User: The target is a bacterial RelE/ParE family toxin from a type II toxin-antitoxin system, and the binder is a nanobody.

Target sequence: MRIIWSPLAVDRASEIADYIAQDKPSAAEKWIDTVFSKVEQLKSSPEIGRIVPEIKDSQFRELIYGNYRIIYRIETKQISILTIRHGKQILPINEIRLQA

Starting design: QVQLQESGGGLVQAGGSLRLSCTTSGFTSPIELLSWFRQAPGEEREFVGAINVEDDETYYADSVKGRFTISRDNAKNTFYLQMNSLKTEDTAVYYCAAEAYDDDDPEYGITDEYWGQGTQVTVSS

The predicted pose of the binder on its target:
Amino acid sequence: MRIIWSPLAVDRASEIADYIAQDKPSAAEKWIDTVFSKVEQLKSSPEIGRIVPEIKDSQFRELIYGNYRIIYRIETKQISILTIRHGKQILPINEIRLQA
Amino acid sequence: QVQLQESGGGLVQAGGSLRLSCTTSGFTSPIELLSWFRQAPGEEREFVGAINVEDDETYYADSVKGRFTISRDNAKNTFYLQMNSLKTEDTAVYYCAAEAYDDDDPEYGITDEYWGQGTQVTVSS
């Protein structure tokens, strides 16, 4: 399956990495490299993420990575990376569905 | 030194049951996720199921849902894969894996991934 990064997911990854890099550039590099590695696993294991509990639709899944949630959607021929959010942030369910 | 050790693999007839164990040791930071994977010869490693350590929520690949169950025993640092109604398609090497917070950079939410050596499960018809 193909991995497609939404513009929002790219922006969120960059914002988080930049925030970490202001304090510790090496931690930011490790964080972003791990994000890409986890997303790459979805090509062969699209079910590795759990169903997003706020949405309760088996197409919408999340990889839990420490304090962050990587939100993605399983589609017929591709996996769309929709956003990355901190675990304590309220998830904007309607906007996430519209991105799909 | 972090170690994961699988046990309980073996030969079982189709329709039978088997329980795998994974014992974890040497972790100095909290484990976030415990998972089972499997790999048949000539195939890519595939996700079987996981348990989120914070809330004990479990979830499974569709191919095993309803037949396989993950549980934990915190006192023994062990988690389990109970496999029921086994099929010949379940024949594989089963691996346990753990994701734990990084000791050096725990405040950034970074985790590291650790793997066991694998245990063979063979389901005969």
């Amino acid at each position: 399956m193909r991995i497609i990064w939404s513009p929002l997911a790219v922006d969120r990854a960059s914002e988080i990495a930049d925030y970490i890099a202001q304090d510790k550039p090496s931690a930011a590099e490790k964080w972003i490299d791990t994000v890409f590695s986890k997303v790459e696993q979805l090509k062969s294991s699209p079910e590795i993420g759990r169903i997003v509990p706020e949405i309760k639709d088996s197409q919408f899944r999340e990889l839990i990575y420490g304090n962050y949630r990587i939100i993605y959607r399983i589609e017929t021929k591709q996996i769309s990376i929709l956003t990355i959010r901190h675990g304590k942030q309220i998830l904007p369910i309607n906007e996430i569905r519209l991105q799909a | 030194q972090v170690q994961l050790q699988e046990s309980g693999g073996g030969l079982v007839q189709a329709g039978g049951s088997l329980r795998l164990s994974c014992t974890t040791s040497g972790f100095t930071s909290p484990i976030e996720l415990l998972s089972w994977f499997r790999q048949a010869p000539g195939e890519e490693r595939e996700f079987v199921g996981a348990i989120n350590v914070e809330d004990d929520e479990t979830y499974y690949a569709d191919s095993v849902k309803g037949r396989f169950t993950i549980s934990r025993d915190n006192a023994k640092n062990t988690f389990y894969l109970q496999m029921n109604s086994l099929k010949t398609e379940d024949t594989a090497v089963y691996y346990c894996a753990a994701e734990a917070y990084d000791d050096d950079d725990p405040e950034y939410g970074i985790t590291d991934e650790y793997w066991g050596q694998g245990t063979q499960v063979t389901v005969s018809s």

How does this design sit on the target?

Reply: All structures and binding effects here are computed, not measured. Numbering runs sequentially along each chain, with no antibody scheme.

The binder's CDR3 lays Asp105, Tyr108 and Ile110 against a helical surface formed by target Ile20, Lys24, Ala27, Lys30 and Trp31, while its acidic side chains pair with target lysines. CDR2 forms salt bridges with target Arg50, and framework Phe37 and Phe47 rest on target Ile48. In CDR1, Glu32 reaches target Ile64 and Gly66.

User: Do the binder swaps Asp55Ser, Ile110Arg and Glu113Asn impair binding?

Reply: Yes, predicted binding is severely impaired, and the start remains the current lead. Binder Asp55 normally pairs with target Arg50, Glu113 grazes target Gln41, and Ile110 nestles against target Ala27, Lys30 and Trp31. The candidate cannot be placed reliably. A positive charge beside target Lys30 is a plausible culprit, though it is not tested alone.

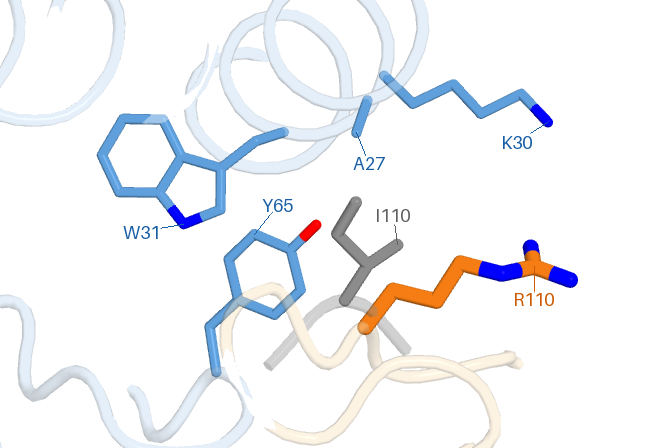
Ile110Arg near target Ala27, Lys30 and Trp31, with the old side chain gray, the new one orange and target residues blue. The close-ups each come from a single predicted structure, whose polar contacts are dashed; some don't hold up in repeat predictions, and the text doesn't count them.

User: Is the candidate with Asp102Gln, Gly109Trp and Ile110Trp an improvement over the current lead?

Reply: No, it's predicted to be a large step backward, with no dependable binding position. It removes the charge that pairs binder Asp102 with target Lys30. The bulky indole rings may also crowd the target where glycine and isoleucine fit.

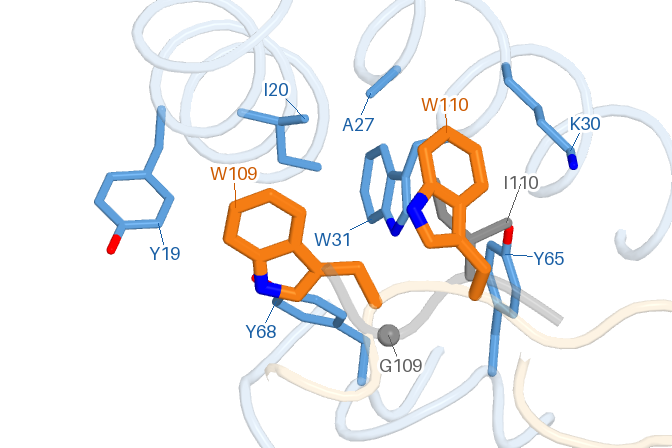
Ile110Trp and Gly109Trp near target Ile20, Trp31, Tyr65 and Tyr68.

User: Would you expect Tyr101Gln to loosen the binder's hold?

Reply: No, the predicted hold is about the same, and the swap is not kept. Glutamine gives up the ring's contact with target Gly66. Binder Glu32 also loses its hydrogen bond there, and binder Asp55 its salt bridge to target Arg50, so these contacts seem dispensable in this design.

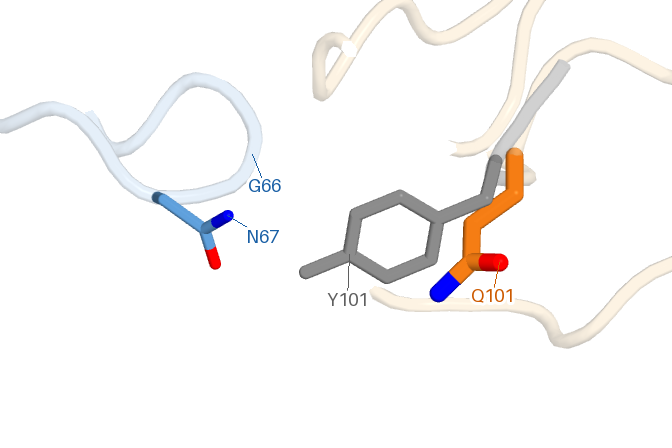
Tyr101Gln beside target Gly66 and Asn67.

User: Suppose Glu99Ile and Gly109Tyr are present. Does this become a poorer binder?

Reply: Yes, a much poorer one is predicted, and its placement is uncertain. Isoleucine cannot reproduce binder Glu99's salt bridge with target Lys38, and tyrosine adds a ring where binder Gly109 skims target Tyr65, Gly66 and Asn67. Either could be responsible.

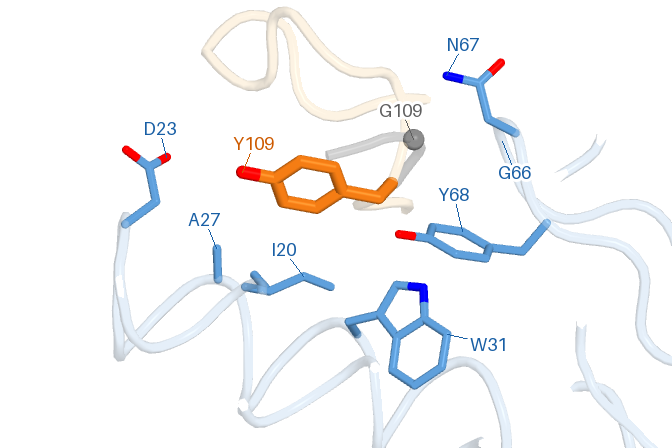
Gly109Tyr among target Trp31, Gly66, Asn67 and Tyr68.

User: Would Asn52Ile make the binder better?

Reply: Probably, yes, by a large predicted margin, and it becomes the current lead. In CDR2, asparagine only brushes target Arg50 and Ile64, whereas isoleucine packs against both. Its branched hydrocarbon likely suits the target isoleucine and the arginine's nonpolar stem. Elsewhere, binder Glu32 gains a salt bridge to target Arg69 and the framework reaches target Ser44 and Ser45, while binder Asp55 releases target Arg50.

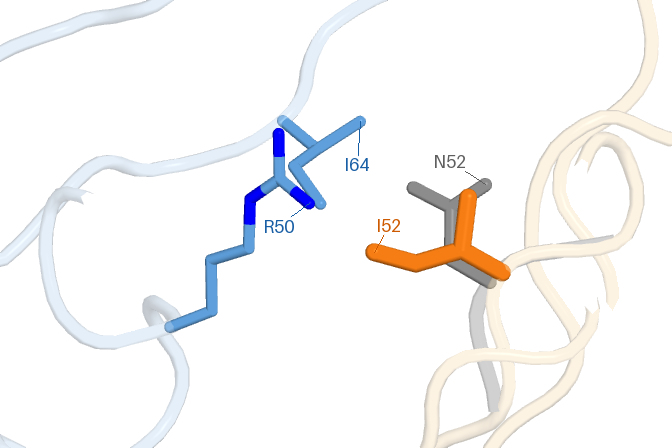
Asn52Ile beside target Arg50 and Ile64.

User: Would Tyr101Phe be a gain or a loss for binding?

Reply: Neither one, as predicted, so tyrosine stays. Both rings lie on target Gly66, suggesting that the hydroxyl adds little in this design.

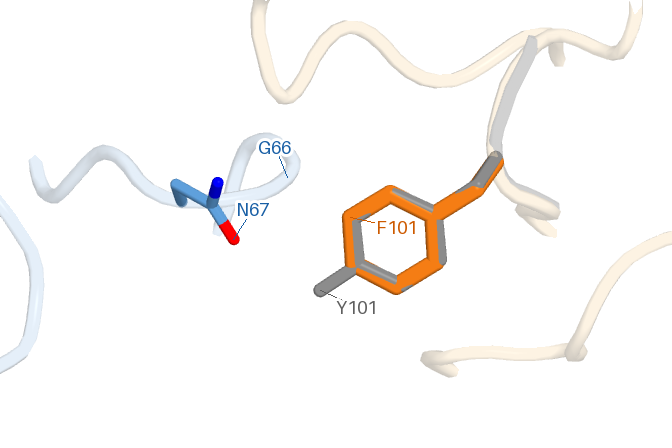
Tyr101Phe next to target Gly66 and Asn67.

User: Do Glu57Asp, Asp105Leu and Pro106Ala impair binding?

Reply: No, they improve predicted binding, and all three join the current lead. The shorter binder Asp57 still pairs with target Arg50, and binder position 106 makes no lasting contact either way. Binder Leu105 forfeits a salt bridge to target Lys24 but still lies against target Lys24 and Ala27. Leucine may better match the lysine's stem and the alanine's methyl, but the credit belongs to the set.

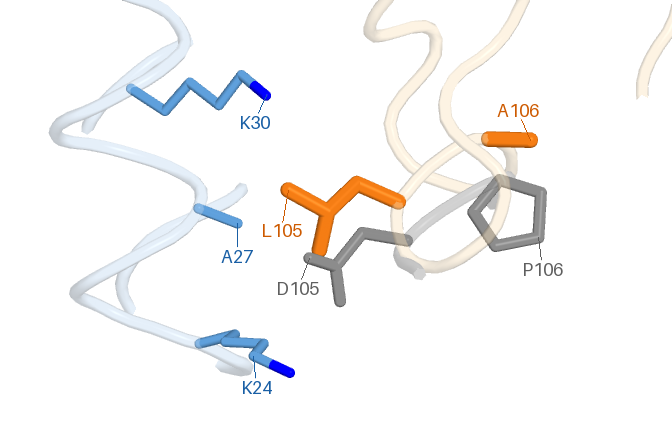
Asp105Leu and Pro106Ala near target Lys24, Ala27 and Lys30.

User: Is the candidate with Leu105Asp, Gly109Leu and Asp112Pro an improvement?

Reply: No, it's a big step backward in the predictions, with no trustworthy arrangement of the complex. In the current lead, binder Gly109 shares a backbone hydrogen bond with target Asn67, and binder Asp112 pairs with target Lys30. Proline removes that charge and restricts the backbone, so it may distort CDR3. The added bulk at 109 and the return to aspartate at 105 could contribute too.

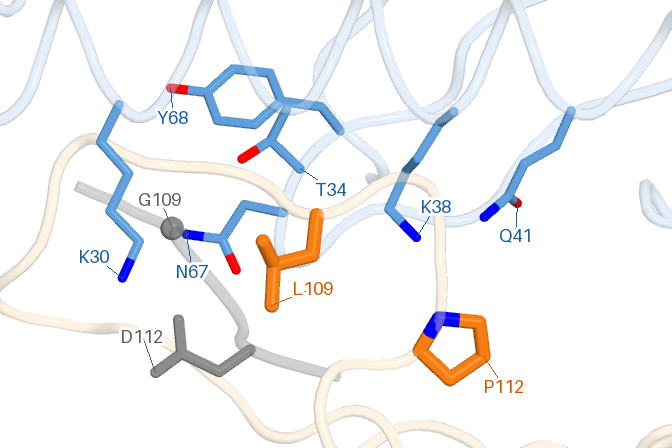
Gly109Leu and Asp112Pro, laid onto the earlier design's pose, near target Lys30, Asn67 and Tyr68.

User: Would you expect Tyr101Ser to loosen the hold?

Reply: Yes, the modelled hold loosens. Binder Tyr101 now hydrogen-bonds to target Asn67 besides touching target Gly66, and serine does neither. Binder Glu32 also slips off target Ile64 and Gly66. Since glutamine is tolerated in the starting design, the tyrosine may matter more in this lead, or serine may simply be too small.

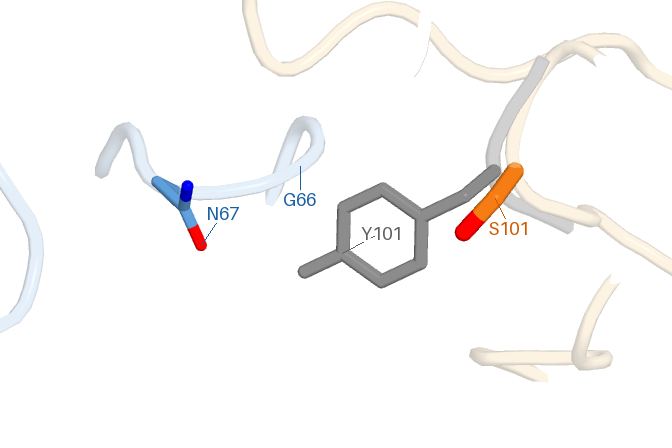
Tyr101Ser beside target Gly66 and Asn67.

User: Suppose the binder carries Glu32Thr and Gly109Gln. Is it a poorer binder?

Reply: No, it's predicted to be about as good as before, and the current lead stands. Threonine drops binder Glu32's contacts with target Ile64, Gly66 and Arg69. Glutamine hydrogen-bonds to the backbone of target Asn67 and lies along target Asn67 and Tyr68. Gains may offset losses, and binder position 109 evidently has room for some side chains.

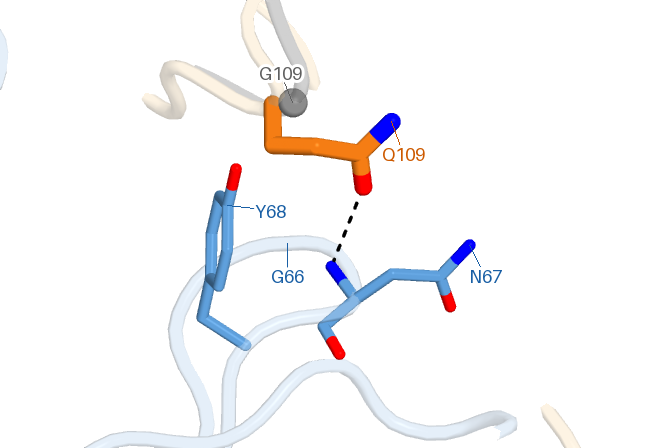
Gly109Gln near target Gly66, Asn67 and Tyr68.

User: Would Ser29Gly, Glu32Ser and Glu107Pro make the binder better?

Reply: Probably not; predicted binding looks unchanged, and the candidate is set aside. Binder position 29 has no stable contact either way, and binder Ser32 retains only a glancing touch on target Gly66. Proline removes a negative charge near target Asp23, which might help, but binder Asp102 loses its salt bridge to target Lys30. The effects may cancel.

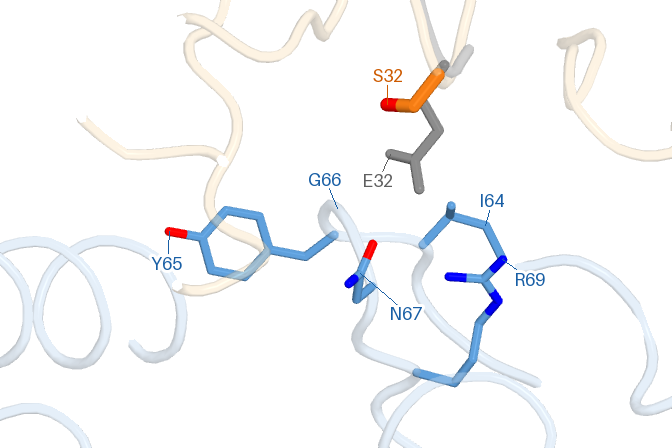
Glu32Ser near target Ile64, Gly66 and Arg69.

User: Would Ile52Trp with Thr111Phe be a gain or a loss?

Reply: A large predicted loss. Tryptophan still meets target Arg50 and Ile64, and phenylalanine keeps threonine's contact with target Tyr65, adding a backbone hydrogen bond there and a contact with target Gly66. Binder Glu32 leaves target Ile64 and Gly66, but other candidates tolerate that. The contacts don't explain the drop, though crowding by the rings is possible.

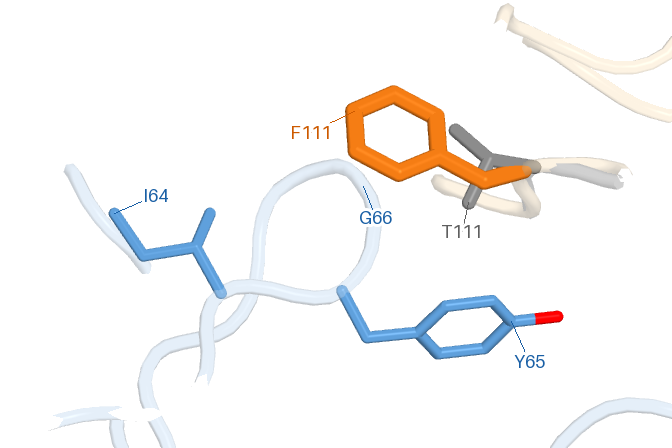
Thr111Phe beside target Ile64, Tyr65 and Gly66.

User: Do Leu33Arg, Asp57Ala and Tyr108Lys impair binding?

Reply: Yes, computed binding is badly impaired. Arginine hydrogen-bonds to the backbone of target Ile64, a residue leucine only grazes, but brings positive charge near target Lys38. Alanine abandons the salt bridge to target Arg50. Lysine pairs with target Asp23 yet loses the tyrosine's packing against target Ile20, Lys24 and Ala27. The new contacts apparently cannot repay those costs.

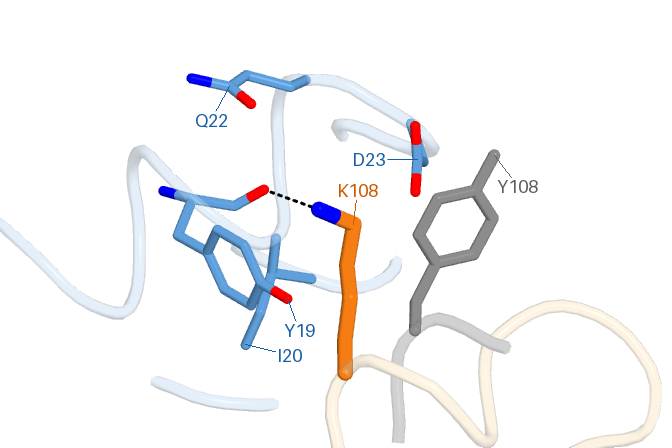
Tyr108Lys near target Tyr19, Ile20 and Asp23, with the old binder laid onto the new pose.

User: Is the candidate with Leu105Ser, Thr111Tyr and Glu113Ser an improvement?

Reply: No, it's predicted to fall far behind. Binder Ser105 scarcely reaches target Lys24 and Ala27, and binder Ser113 loses a faint touch on target Gln41. Tyrosine spreads over target Tyr65 and Gly66, while binder Glu32 again loses contacts. Thinner packing on the helix or a ring at 111 could be to blame, but neither is isolated.

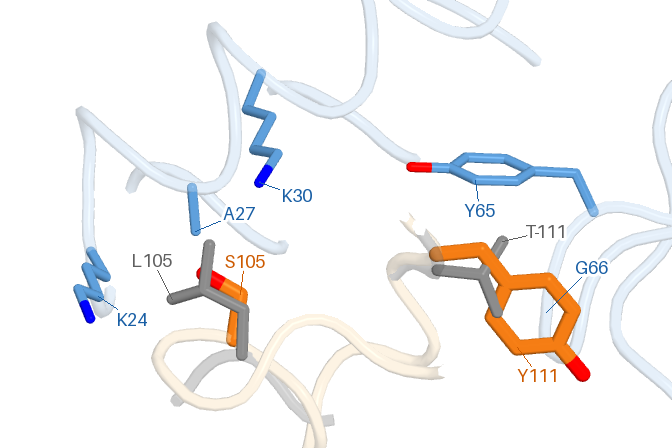
Thr111Tyr and Leu105Ser with target Lys24, Ala27, Tyr65 and Gly66.

User: Would you expect Thr111Asn to loosen the hold?

Reply: Yes, it's expected to loosen. Asparagine still touches target Tyr65, but the backbone hydrogen bond between binder Gly109 and target Asn67 disappears. Threonine branches close to the backbone, which may help keep this stretch of CDR3 in shape.

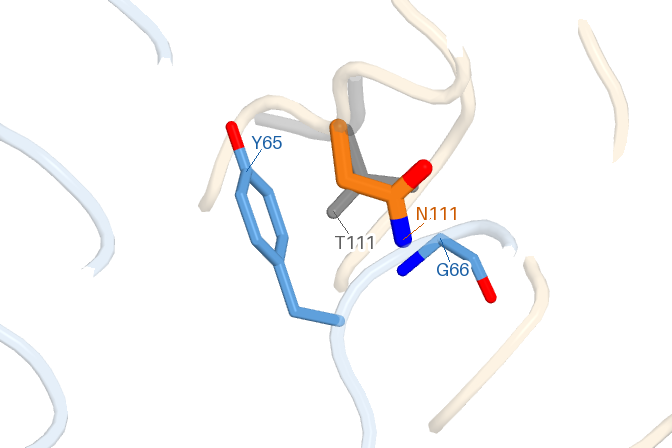
Thr111Asn next to target Tyr65 and Gly66.

User: Suppose Ile110Pro and Thr111Lys are present. Does the binder become poorer?

Reply: Yes, far poorer in the predictions, which settle on no clear complex. These swaps replace the isoleucine resting on target Ala27, Lys30 and Trp31 and the threonine on target Tyr65. Proline may bend the loop, and lysine may be unwelcome near the target's own lysines.

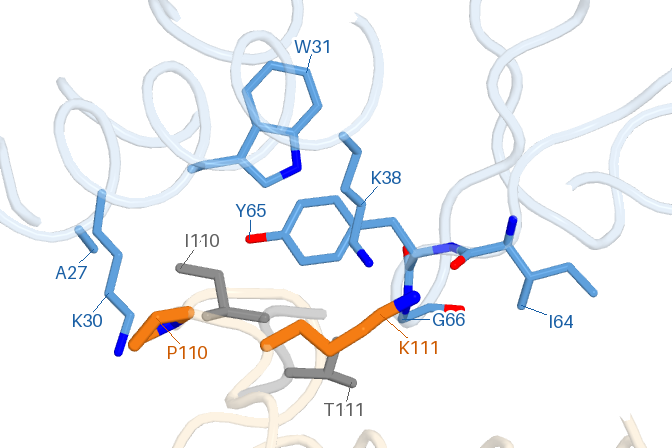
Ile110Pro and Thr111Lys, laid onto the earlier design's pose, near target Lys30, Trp31, Lys38 and Tyr65.

User: Would Tyr59Ser with Ile110Leu make the binder better?

Reply: Probably not; predicted binding looks worse. Leucine keeps isoleucine's partners and also reaches target Tyr65. Serine loses the tyrosine's hydrogen bond to the backbone of target Ile48 and nearly all its contact with target Gly49 and Arg50. That loss looks the likelier cause, although leucine's different shape may matter too.

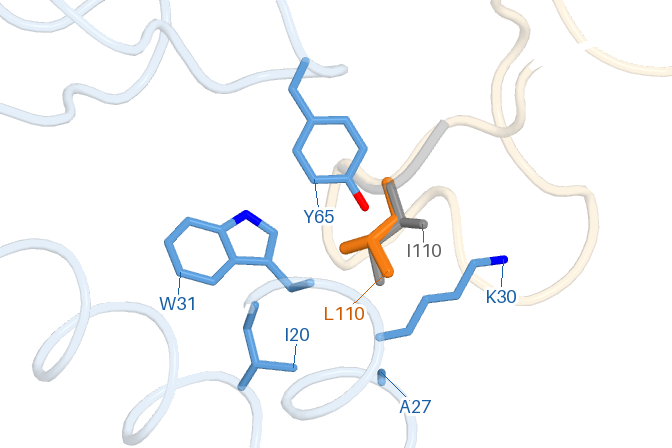
Ile110Leu among target Ala27, Lys30, Trp31 and Tyr65.

User: Would Glu32Ser with Glu99Gln be a gain or a loss?

Reply: A predicted gain, and this becomes the current lead. Serine gives up binder Glu32's contacts, while glutamine trades a salt bridge with target Lys38 for hydrogen bonds to the backbone of target Ile64 and Gly66. Unlike a carboxylate, its amide can donate to backbone carbonyls. Binder Leu33 and Tyr59 also settle onto target Ile64. Glu32Ser appears in an earlier neutral candidate, which hints at glutamine's role, but the swaps may work together.

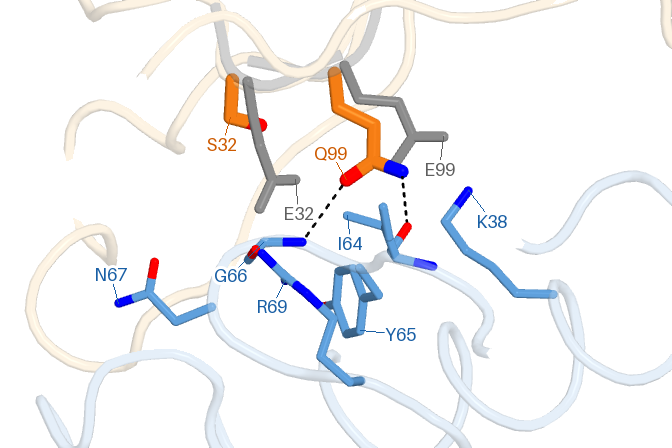
Glu99Gln and Glu32Ser near target Lys38, Ile64, Gly66 and Arg69.

User: Which design comes out best overall?

Reply: The one carrying Glu32Ser, Asn52Ile, Glu57Asp, Glu99Gln, Asp105Leu and Pro106Ala. It is predicted to bind far better than the start, with a confidently modelled interface.

Final design: QVQLQESGGGLVQAGGSLRLSCTTSGFTSPISLLSWFRQAPGEEREFVGAIIVEDDDTYYADSVKGRFTISRDNAKNTFYLQMNSLKTEDTAVYYCAAQAYDDDLAEYGITDEYWGQGTQVTVSS

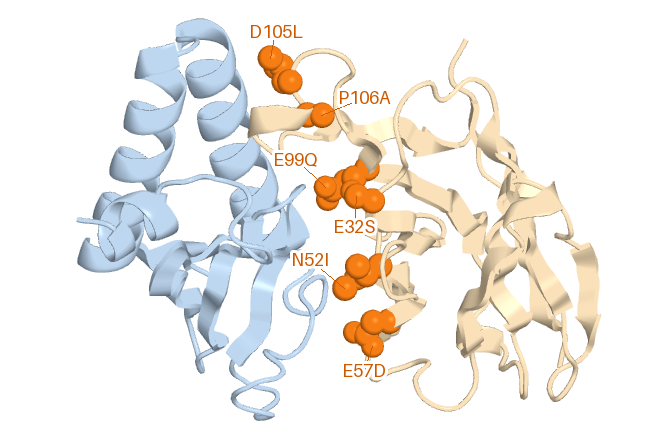
The whole final complex, with the target pale blue, the binder pale orange and the side chains that differ from the start as orange spheres.

User: What does this target want from a binder?

Reply: The predictions favor well-fitted nonpolar side chains bordered by acids. The clearest case is isoleucine at binder position 52, against target Arg50 and Ile64. Beside it, they favor keeping binder Tyr59 and an acid at 57 for target Arg50. Framework Phe37 and Phe47 cover target Ile48, though no swap tests them.

On the helical surface from target Ile20 to Trp31, the favored design places binder Leu105, Tyr108 and Ile110, with binder Asp102 and Asp112 pairing with target Lys30, and binder Glu113 with target Lys38. Along target Ile64 to Asn67, it supplies hydrogen bonds through binder Gln99, Tyr101, Thr111 and the backbone of Gly109. Binder position 32 can be small.

The predictions disfavor serine at binder position 101 and asparagine at 111. With less certainty, because these swaps come in groups, they also argue against large rings at 52, 109, 110 or 111, proline at 110 or 112, serine at 59 or 105, and positive charges near the target's lysines.